The target is a DUF2118 domain-containing protein, named for a domain of unknown function. The binder is a designed miniprotein of 71 residues, folded into three helices. The structures here are computed models, and so are the effects on binding; no experiment has tested either.

Target sequence: MVEPRDRRNPYLIPRLYIEGIKGDEYLVESGEGVYKRSKSCPSGSRCYGKAIYGVELDSILDLLEKKVKRSFIVEPGDKPGEGILVESGVHAEPIPVSGKRAVIEVLEGDEVKEGDVLGLIVTGKYELRKVRSHVDGIVVYIYSSPMGPPDENIVFIVPRDQVKRIKIEE
Starting binder sequence: QVSRDRRFLYMLNIFKRYLLRELLDGFPDDSDPEELVELMDEIDRKIREAFKDFRDDPEEIEKAIEKLFKQ

Backbone model:
């Protein structure tokens, strides 16, 4: 069931799970494209430890090389039980949405096409501008600096064929 | 490691982002940029006041938001 974004509970914070980190909760693969929540990482299993969404940037994404540094899963706040897995080494296009003020208009998990609006900014000259994607792909992470204004955000877009959509059970 | 104060600020910033998206959905293209800045400044003030007592436990902010707005 696909609904307009405003019918969802948009205030739910996305969940972030990072491969190889220790946490009090993990996602562990239990089948092809299926992950289960677990309190522990079974020996020999590839586990994704829970991290705090939005806090981590440098640990998972390389802005200079535009690549994923460590594999991670994002579970969007509006789609519980549905995850987006990106592997270490895949391309992640960083698109700034920055200005005197900025509003992000996409959600994690959204597919975008070149020309789609990612957000709205007010410039230092008080001009209203739309920021549009210059690539096609999936929004996999949105970084927002807490130090604004001026507002600094980065939308990370990965090619669709490099994103694994997974199911998270329990 | 990110400090407790920085985590609090990140959590508030994420909450603000989702709130603004809902409040500004359908905002006209011809909107006055100065009015938008004033609105966003006012929202910042209200959010900081509403969550000022959660400063000591940023992870509880995440849980409280999830409970309050979960459908």

The site on the target joins an N-terminal loop (Arg7 to Pro14), a second loop (Ile52 to Val55) and a group of strands carrying Arg101, Val103, Leu120, Val122 and Tyr143. It is largely nonpolar, with charges at Arg7, Arg101, Glu105 and Glu108. In the starting model, the binder's helix 1 supplies most of the contacts, helix 2 lies over the strands near Arg101, and helix 3 reaches the N-terminal loop. Each step below is compared with the working design, the best binder so far.

Annotation for the binder: p.Leu24Arg/p.Asp41Pro is predicted to make it bind the target far worse. Leu24, in helix 1, rests against the target's Val103, and Asp41, in helix 2, forms a salt bridge with the target's Arg101. With both swaps, the model no longer settles on a reliable arrangement, so no new contacts can be read. A likely reason is that one swap puts a charge on a nonpolar patch while the other removes a charge partner and puts a proline mid-helix. The starting binder remains the working design.

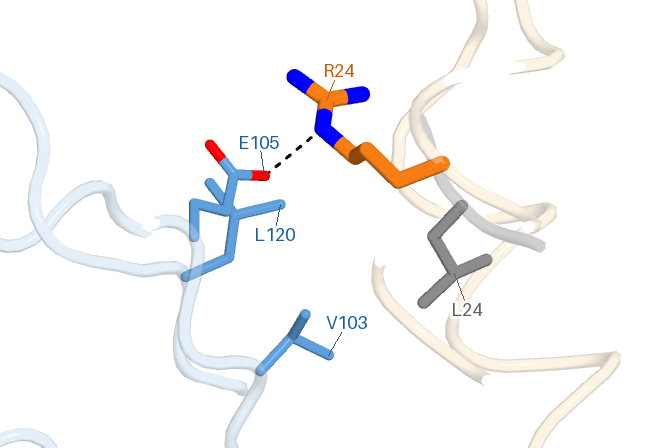
The swap p.Leu24Arg, with the old side chain gray, the new one orange, and the target's Val103, Glu105 and Leu120 blue. Throughout, dashed lines are the polar contacts of just the one model drawn; some don't hold up in repeat predictions, and the text doesn't count them.

Applied to this binder, p.Leu19Gln/p.Leu36Phe/p.Phe69Trp is predicted to be neutral for binding the target. In helix 1, Gln19 keeps Leu19's contact with the target's Tyr11. In helix 2, Phe36 trades Val122 for Val103, Leu120 and Leu128. In helix 3, Trp69 adds Arg8 and Pro10 to Phe69's contacts with Asn9 and Tyr11. Elsewhere, the binder's Asn13 and Tyr18 each lose a hydrogen bond, which may offset the added aromatic surface. The working design is unchanged.

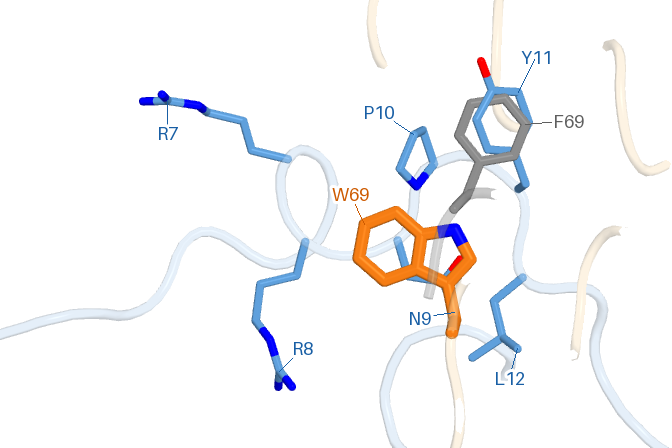
The swap p.Phe69Trp, with the old binder laid onto the new pose and the target's Arg7 to Leu12 drawn.

With p.Tyr10Ser/p.Tyr18Asn, both in helix 1, the binder may well bind the target more avidly, by the computed ranking. Tyr10 touches the target's Gly54, Val55, Tyr143 and Pro146 and hydrogen-bonds to Tyr143; Ser10 keeps only a hydrogen bond to the backbone of Tyr53. Tyr18 touches Pro10, Pro14 and Leu107 and hydrogen-bonds to Glu108; Asn18 keeps only Pro10. Contacts are lost overall, so they do not explain the gain, and the step cannot say which swap matters. Both are carried forward.

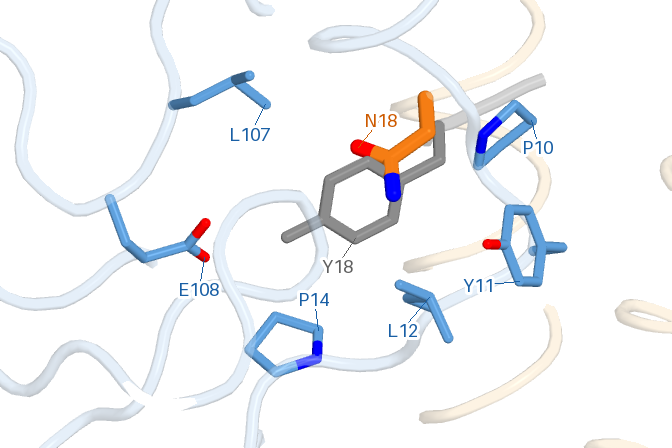
The swap p.Tyr18Asn, beside the target's Pro10, Tyr11, Leu12, Pro14, Leu107 and Glu108.

Swap in p.Asn18Glu/p.Glu22Gln and the binder ends up, by prediction, binding just like the working design. Glu18 only grazes the target's Tyr11 and Leu107, where Asn18 sat against Pro10. Glu22, one turn further along helix 1, now forms a salt bridge with the target's Arg5, and Gln22 loses it. That bridge may be worth little if it lies at the edge of the interface. Neither swap is kept.

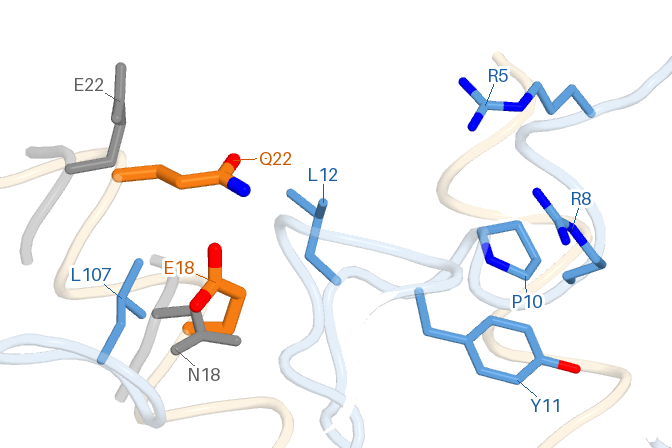
The swaps p.Asn18Glu and p.Glu22Gln, near the target's Arg5, Arg8, Pro10, Tyr11, Leu12 and Leu107.

Annotation for the binder: p.Glu22Gln is predicted to make it bind the target no differently. Tried alone, the neutral Gln22 again gives up the salt bridge with the target's Arg5, but it rests against Pro10 instead. The binder's Asp44 also loses its salt bridge with Arg101. The exchange at position 22 looks roughly even, and Glu22 stays.

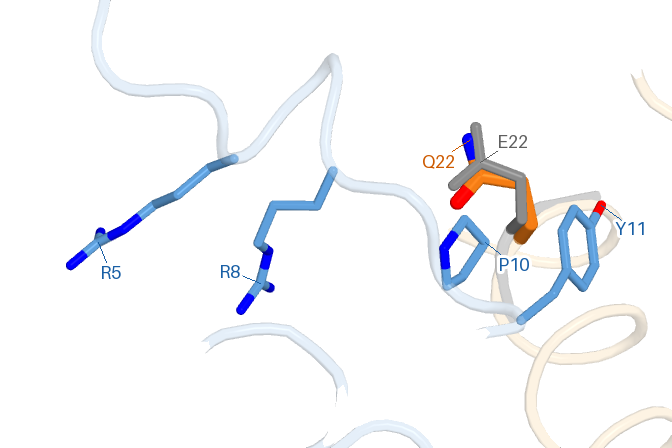
The swap p.Glu22Gln, near the target's Arg5, Arg8, Pro10 and Tyr11.

Applied to this binder, p.Leu19Phe/p.Glu22Leu/p.Phe27Leu is predicted to be beneficial for binding the target. Position 19 has no steady contact before or after. Leu22 drops the bridge to the target's Arg5 and finds no replacement. Leu27, in the loop after helix 1, touches Leu120 and Leu128 more lightly than Phe27 did. The one visible gain is a hydrogen bond from the binder's Asn18 to the backbone of the target's Leu12, too little to explain the result with confidence. All three swaps join the working design.

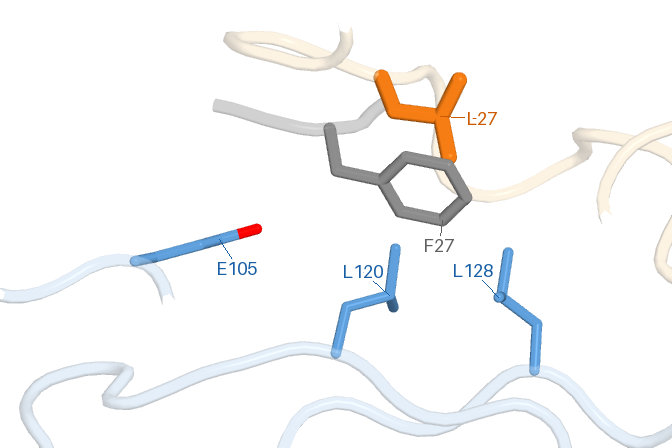
The swap p.Phe27Leu, beside the target's Glu105, Leu120 and Leu128.

With p.Arg6Ala, the binder may well bind the target just as before, according to the model. Arg6, near the start of helix 1, only skims the target's Ile52, Val55 and Glu56, and Ala6 still brushes Val55. Little contact is at stake, which fits the flat result. Arg6 stays.

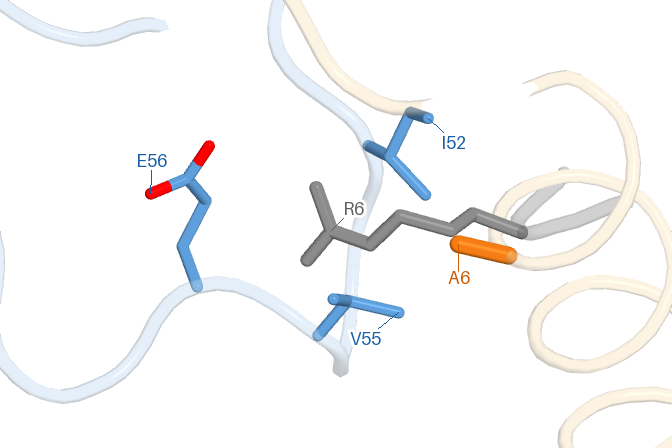
The swap p.Arg6Ala, beside the target's Ile52, Val55 and Glu56.

Swap in p.Ser10Phe/p.Leu20Phe and the binder ends up with a predicted strength just like the working design's. Phe10 regains the surface that Tyr10 once covered, touching the target's Gly54, Val55, Tyr143 and Pro146, but gives up Ser10's hydrogen bond to the backbone of Tyr53. Phe20 touches Arg101 and Val103 only lightly, much as Leu20 did with Val103. Extra aromatic surface does not seem to be enough here. Ser10 and Leu20 stay.

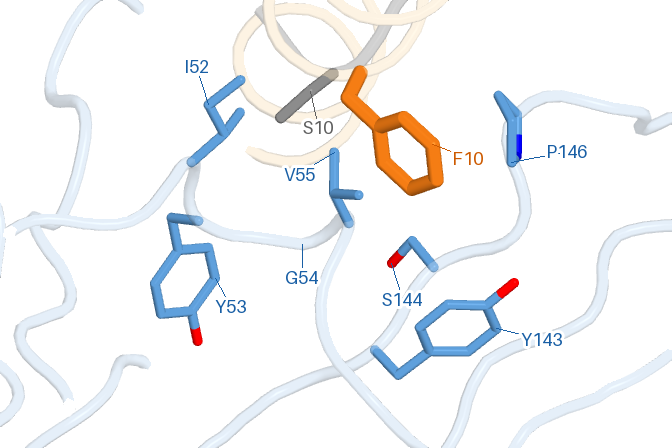
The swap p.Ser10Phe, beside the target's Ile52 to Val55, Tyr143, Ser144 and Pro146.

Annotation for the binder: p.Arg6Gln is predicted to make it bind the target no differently. Gln6 is polar but uncharged, and it grazes the target's Ile52 and Val55 much as Arg6 does, losing only the light touch on Glu56. As with alanine, the contact is probably too slight to matter. Arg6 stays again.

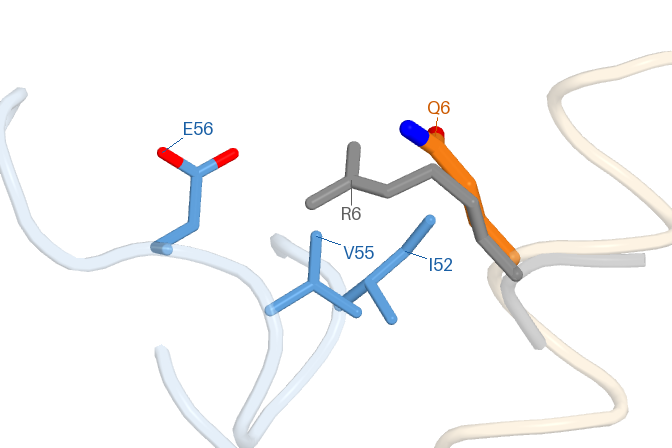
The swap p.Arg6Gln, beside the target's Ile52, Val55 and Glu56.

Applied to this binder, p.Ile14Leu/p.Phe15Tyr is predicted to be beneficial for binding the target. Leu14 keeps Ile14's contacts with the target's Ile13, Pro14 and Tyr53. Phe15 had no steady partner, whereas Tyr15 lies against Tyr11 and Ile13. Around them, the binder's Phe19 now meets Pro10, and Arg21 hydrogen-bonds to the backbone of Arg7. The fuller cover of the N-terminal loop probably helps, though the two swaps are not separated. Both are carried forward.

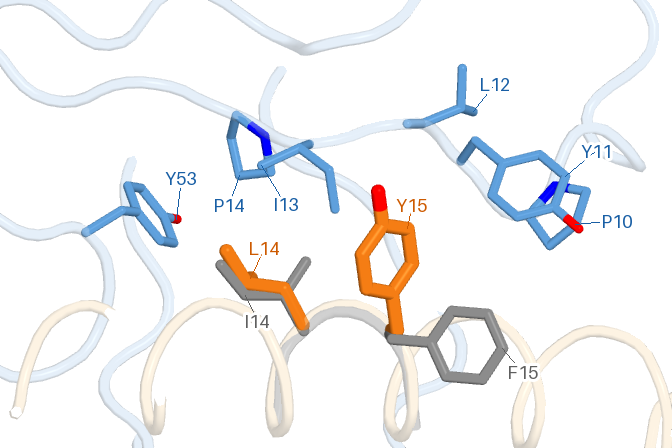
The swaps p.Ile14Leu and p.Phe15Tyr, beside the target's Pro10 to Pro14 and Tyr53.

With p.Asn18Glu/p.Phe19Ala, the binder may well bind the target less avidly, the model suggests. Asn18 had been hydrogen-bonding to the backbone of the target's Pro10 and Leu12, and Phe19 had been covering Pro10 and Tyr11. Glu18 merely brushes Arg7, Asn9 and Pro10, and Ala19 reaches nothing. Lost hydrogen bonds and lost aromatic surface are both plausible causes, and the step does not divide the blame. The working design keeps Asn18 and Phe19.

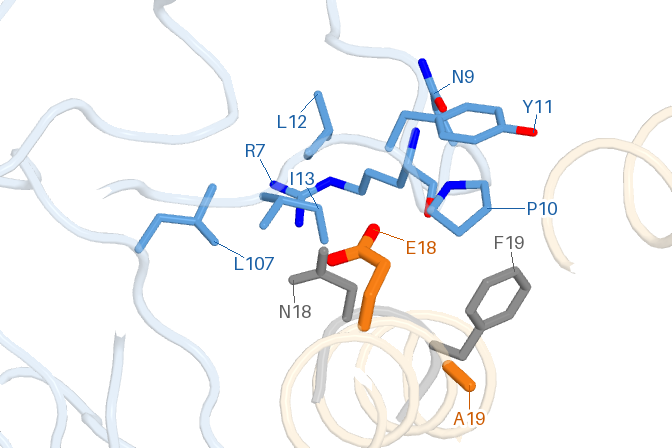
The swaps p.Asn18Glu and p.Phe19Ala, near the target's Arg7, Asn9 to Ile13 and Leu107.

Swap in p.Glu62Pro and the binder ends up a stronger binder, by prediction. Position 62 is near the start of helix 3, where proline is usually easier to accommodate than mid-helix. Glu62 sat against the target's Tyr11; Pro62 sits against Ile13, a nonpolar partner that probably suits it better than it would a charge. The binder's Asn13 also gains a hydrogen bond to the backbone of Ser145, while Ser10 loses its own to Tyr53. Pro62 enters the working design.

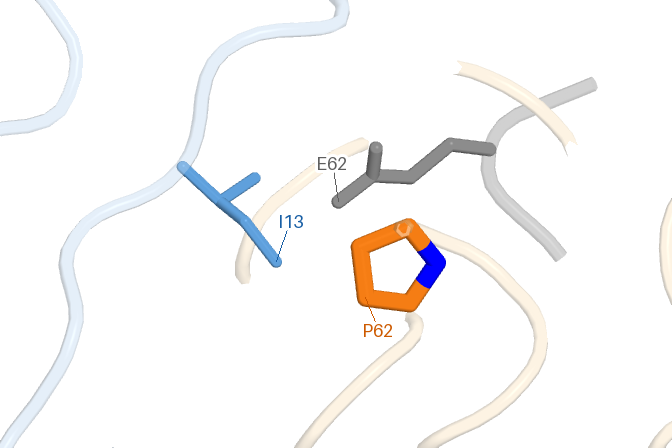
The swap p.Glu62Pro, with the old binder laid onto the new pose and the target's Ile13 drawn.

Annotation for the binder: p.Asn13Ala/p.Tyr15Ala/p.Leu68Phe is predicted to make it bind the target worse. Asn13 touches the target's Ser144 and hydrogen-bonds to the backbone of Ser145; Ala13 only rests against Pro146. Tyr15 loses its hold on Tyr11 and Ile13, since Ala15 reaches neither. Position 68, in helix 3, has no steady contact either way. The missing polar and aromatic contacts probably account for the drop, in unknown shares. None of the swaps is kept.

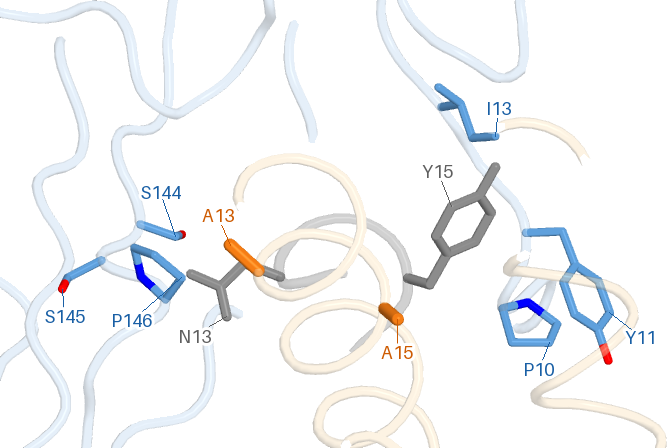
The swaps p.Asn13Ala and p.Tyr15Ala, near the target's Pro10, Tyr11, Ile13 and Ser144 to Pro146.

Applied to this binder, p.Arg21Ala is predicted to be detrimental to binding the target. Arg21, in helix 1, lies along the target's Glu105 and Leu107 and hydrogen-bonds to the backbone of Arg7, despite sitting close to that residue's like charge. Ala21 just grazes Val103 and Ile104. The contacts of the long side chain seem to outweigh the repulsion. Arg21 stays.

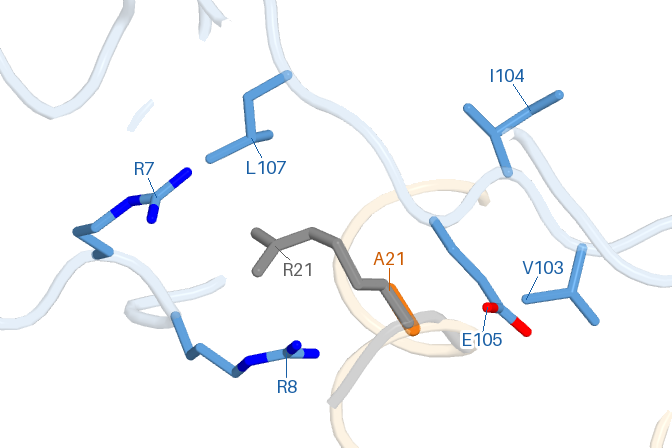
The swap p.Arg21Ala, near the target's Arg7, Arg8, Val103 to Glu105 and Leu107.

With p.Leu14Met, the binder may well bind the target less avidly, in the model's estimate. Met14 touches the same target residues as Leu14: Ile13, Pro14 and Tyr53. The binder's Lys16 even gains a salt bridge with Asp151. The contacts therefore do not explain the loss. Leu14 stays.

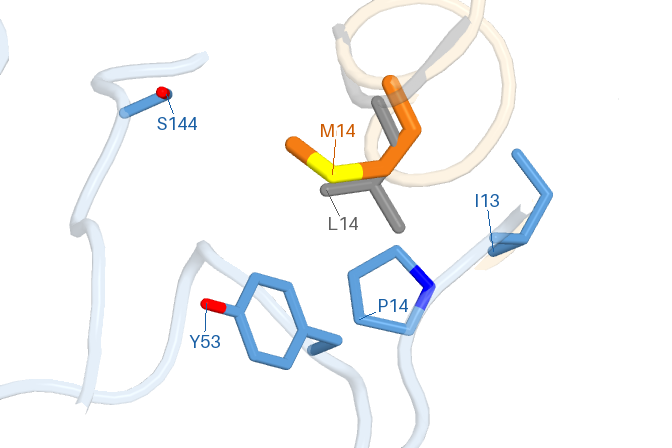
The swap p.Leu14Met, near the target's Ile13, Pro14, Tyr53 and Ser144.

Swap in p.Leu20Tyr and the binder ends up a stronger binder, again by prediction. Tyr20, in helix 1, keeps Leu20's contact with the target's Val103 and adds a hydrogen bond to Arg101. The binder's Asp44 also recovers its salt bridge with Arg101, while Arg21 loses its contact with Leu107. An aromatic ring with a polar hydroxyl plausibly suits this spot, where a nonpolar strand residue neighbors an arginine. Tyr20 is carried forward.

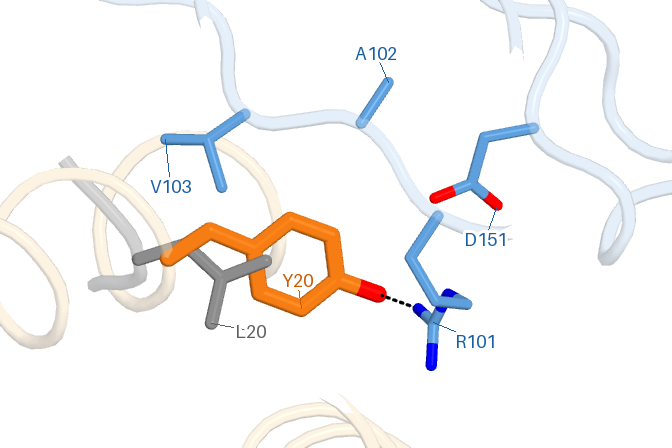
The swap p.Leu20Tyr, beside the target's Arg101, Ala102, Val103 and Asp151.

This is the best design overall, predicted to bind far better than the starting binder, with a confidently modeled interface. It carries Ser10, Leu14, Tyr15, Asn18, Phe19, Tyr20, Leu22, Leu27 and Pro62.

Final binder sequence: QVSRDRRFLSMLNLYKRNFYRLLLDGLPDDSDPEELVELMDEIDRKIREAFKDFRDDPEEIPKAIEKLFKQ

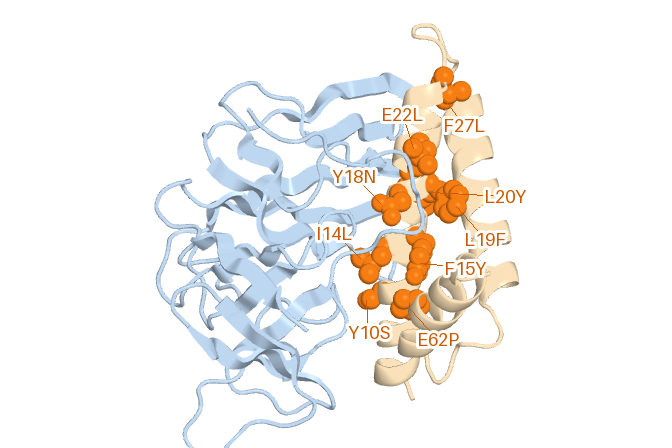
The whole final complex, with the target pale blue, the binder pale orange, and the side chains that differ from the start as orange spheres.

What this target wants, as far as the predictions go, is a helix 1 that fits closely between the N-terminal loop and the strands. Single swaps give the clearest lessons: they favor tyrosine at 20, for Val103 and Arg101 together; arginine at 21, for its reach to Glu105 and the backbone of Arg7; leucine rather than methionine at 14; and proline at 62, against Ile13. Combined swaps more tentatively favor asparagine at 13 and 18, to hydrogen-bond to the target's backbone, and aromatic side chains at 15 and 19, to cover Pro10, Tyr11 and Ile13. Position 10 does not appear to need a large aromatic, and position 6 tolerates change. The predictions advise against trimming the contacting side chains of helix 1 to alanine. They also warn against pairing a positive charge at 24 with a proline at 41, though which of the two does more harm remains open.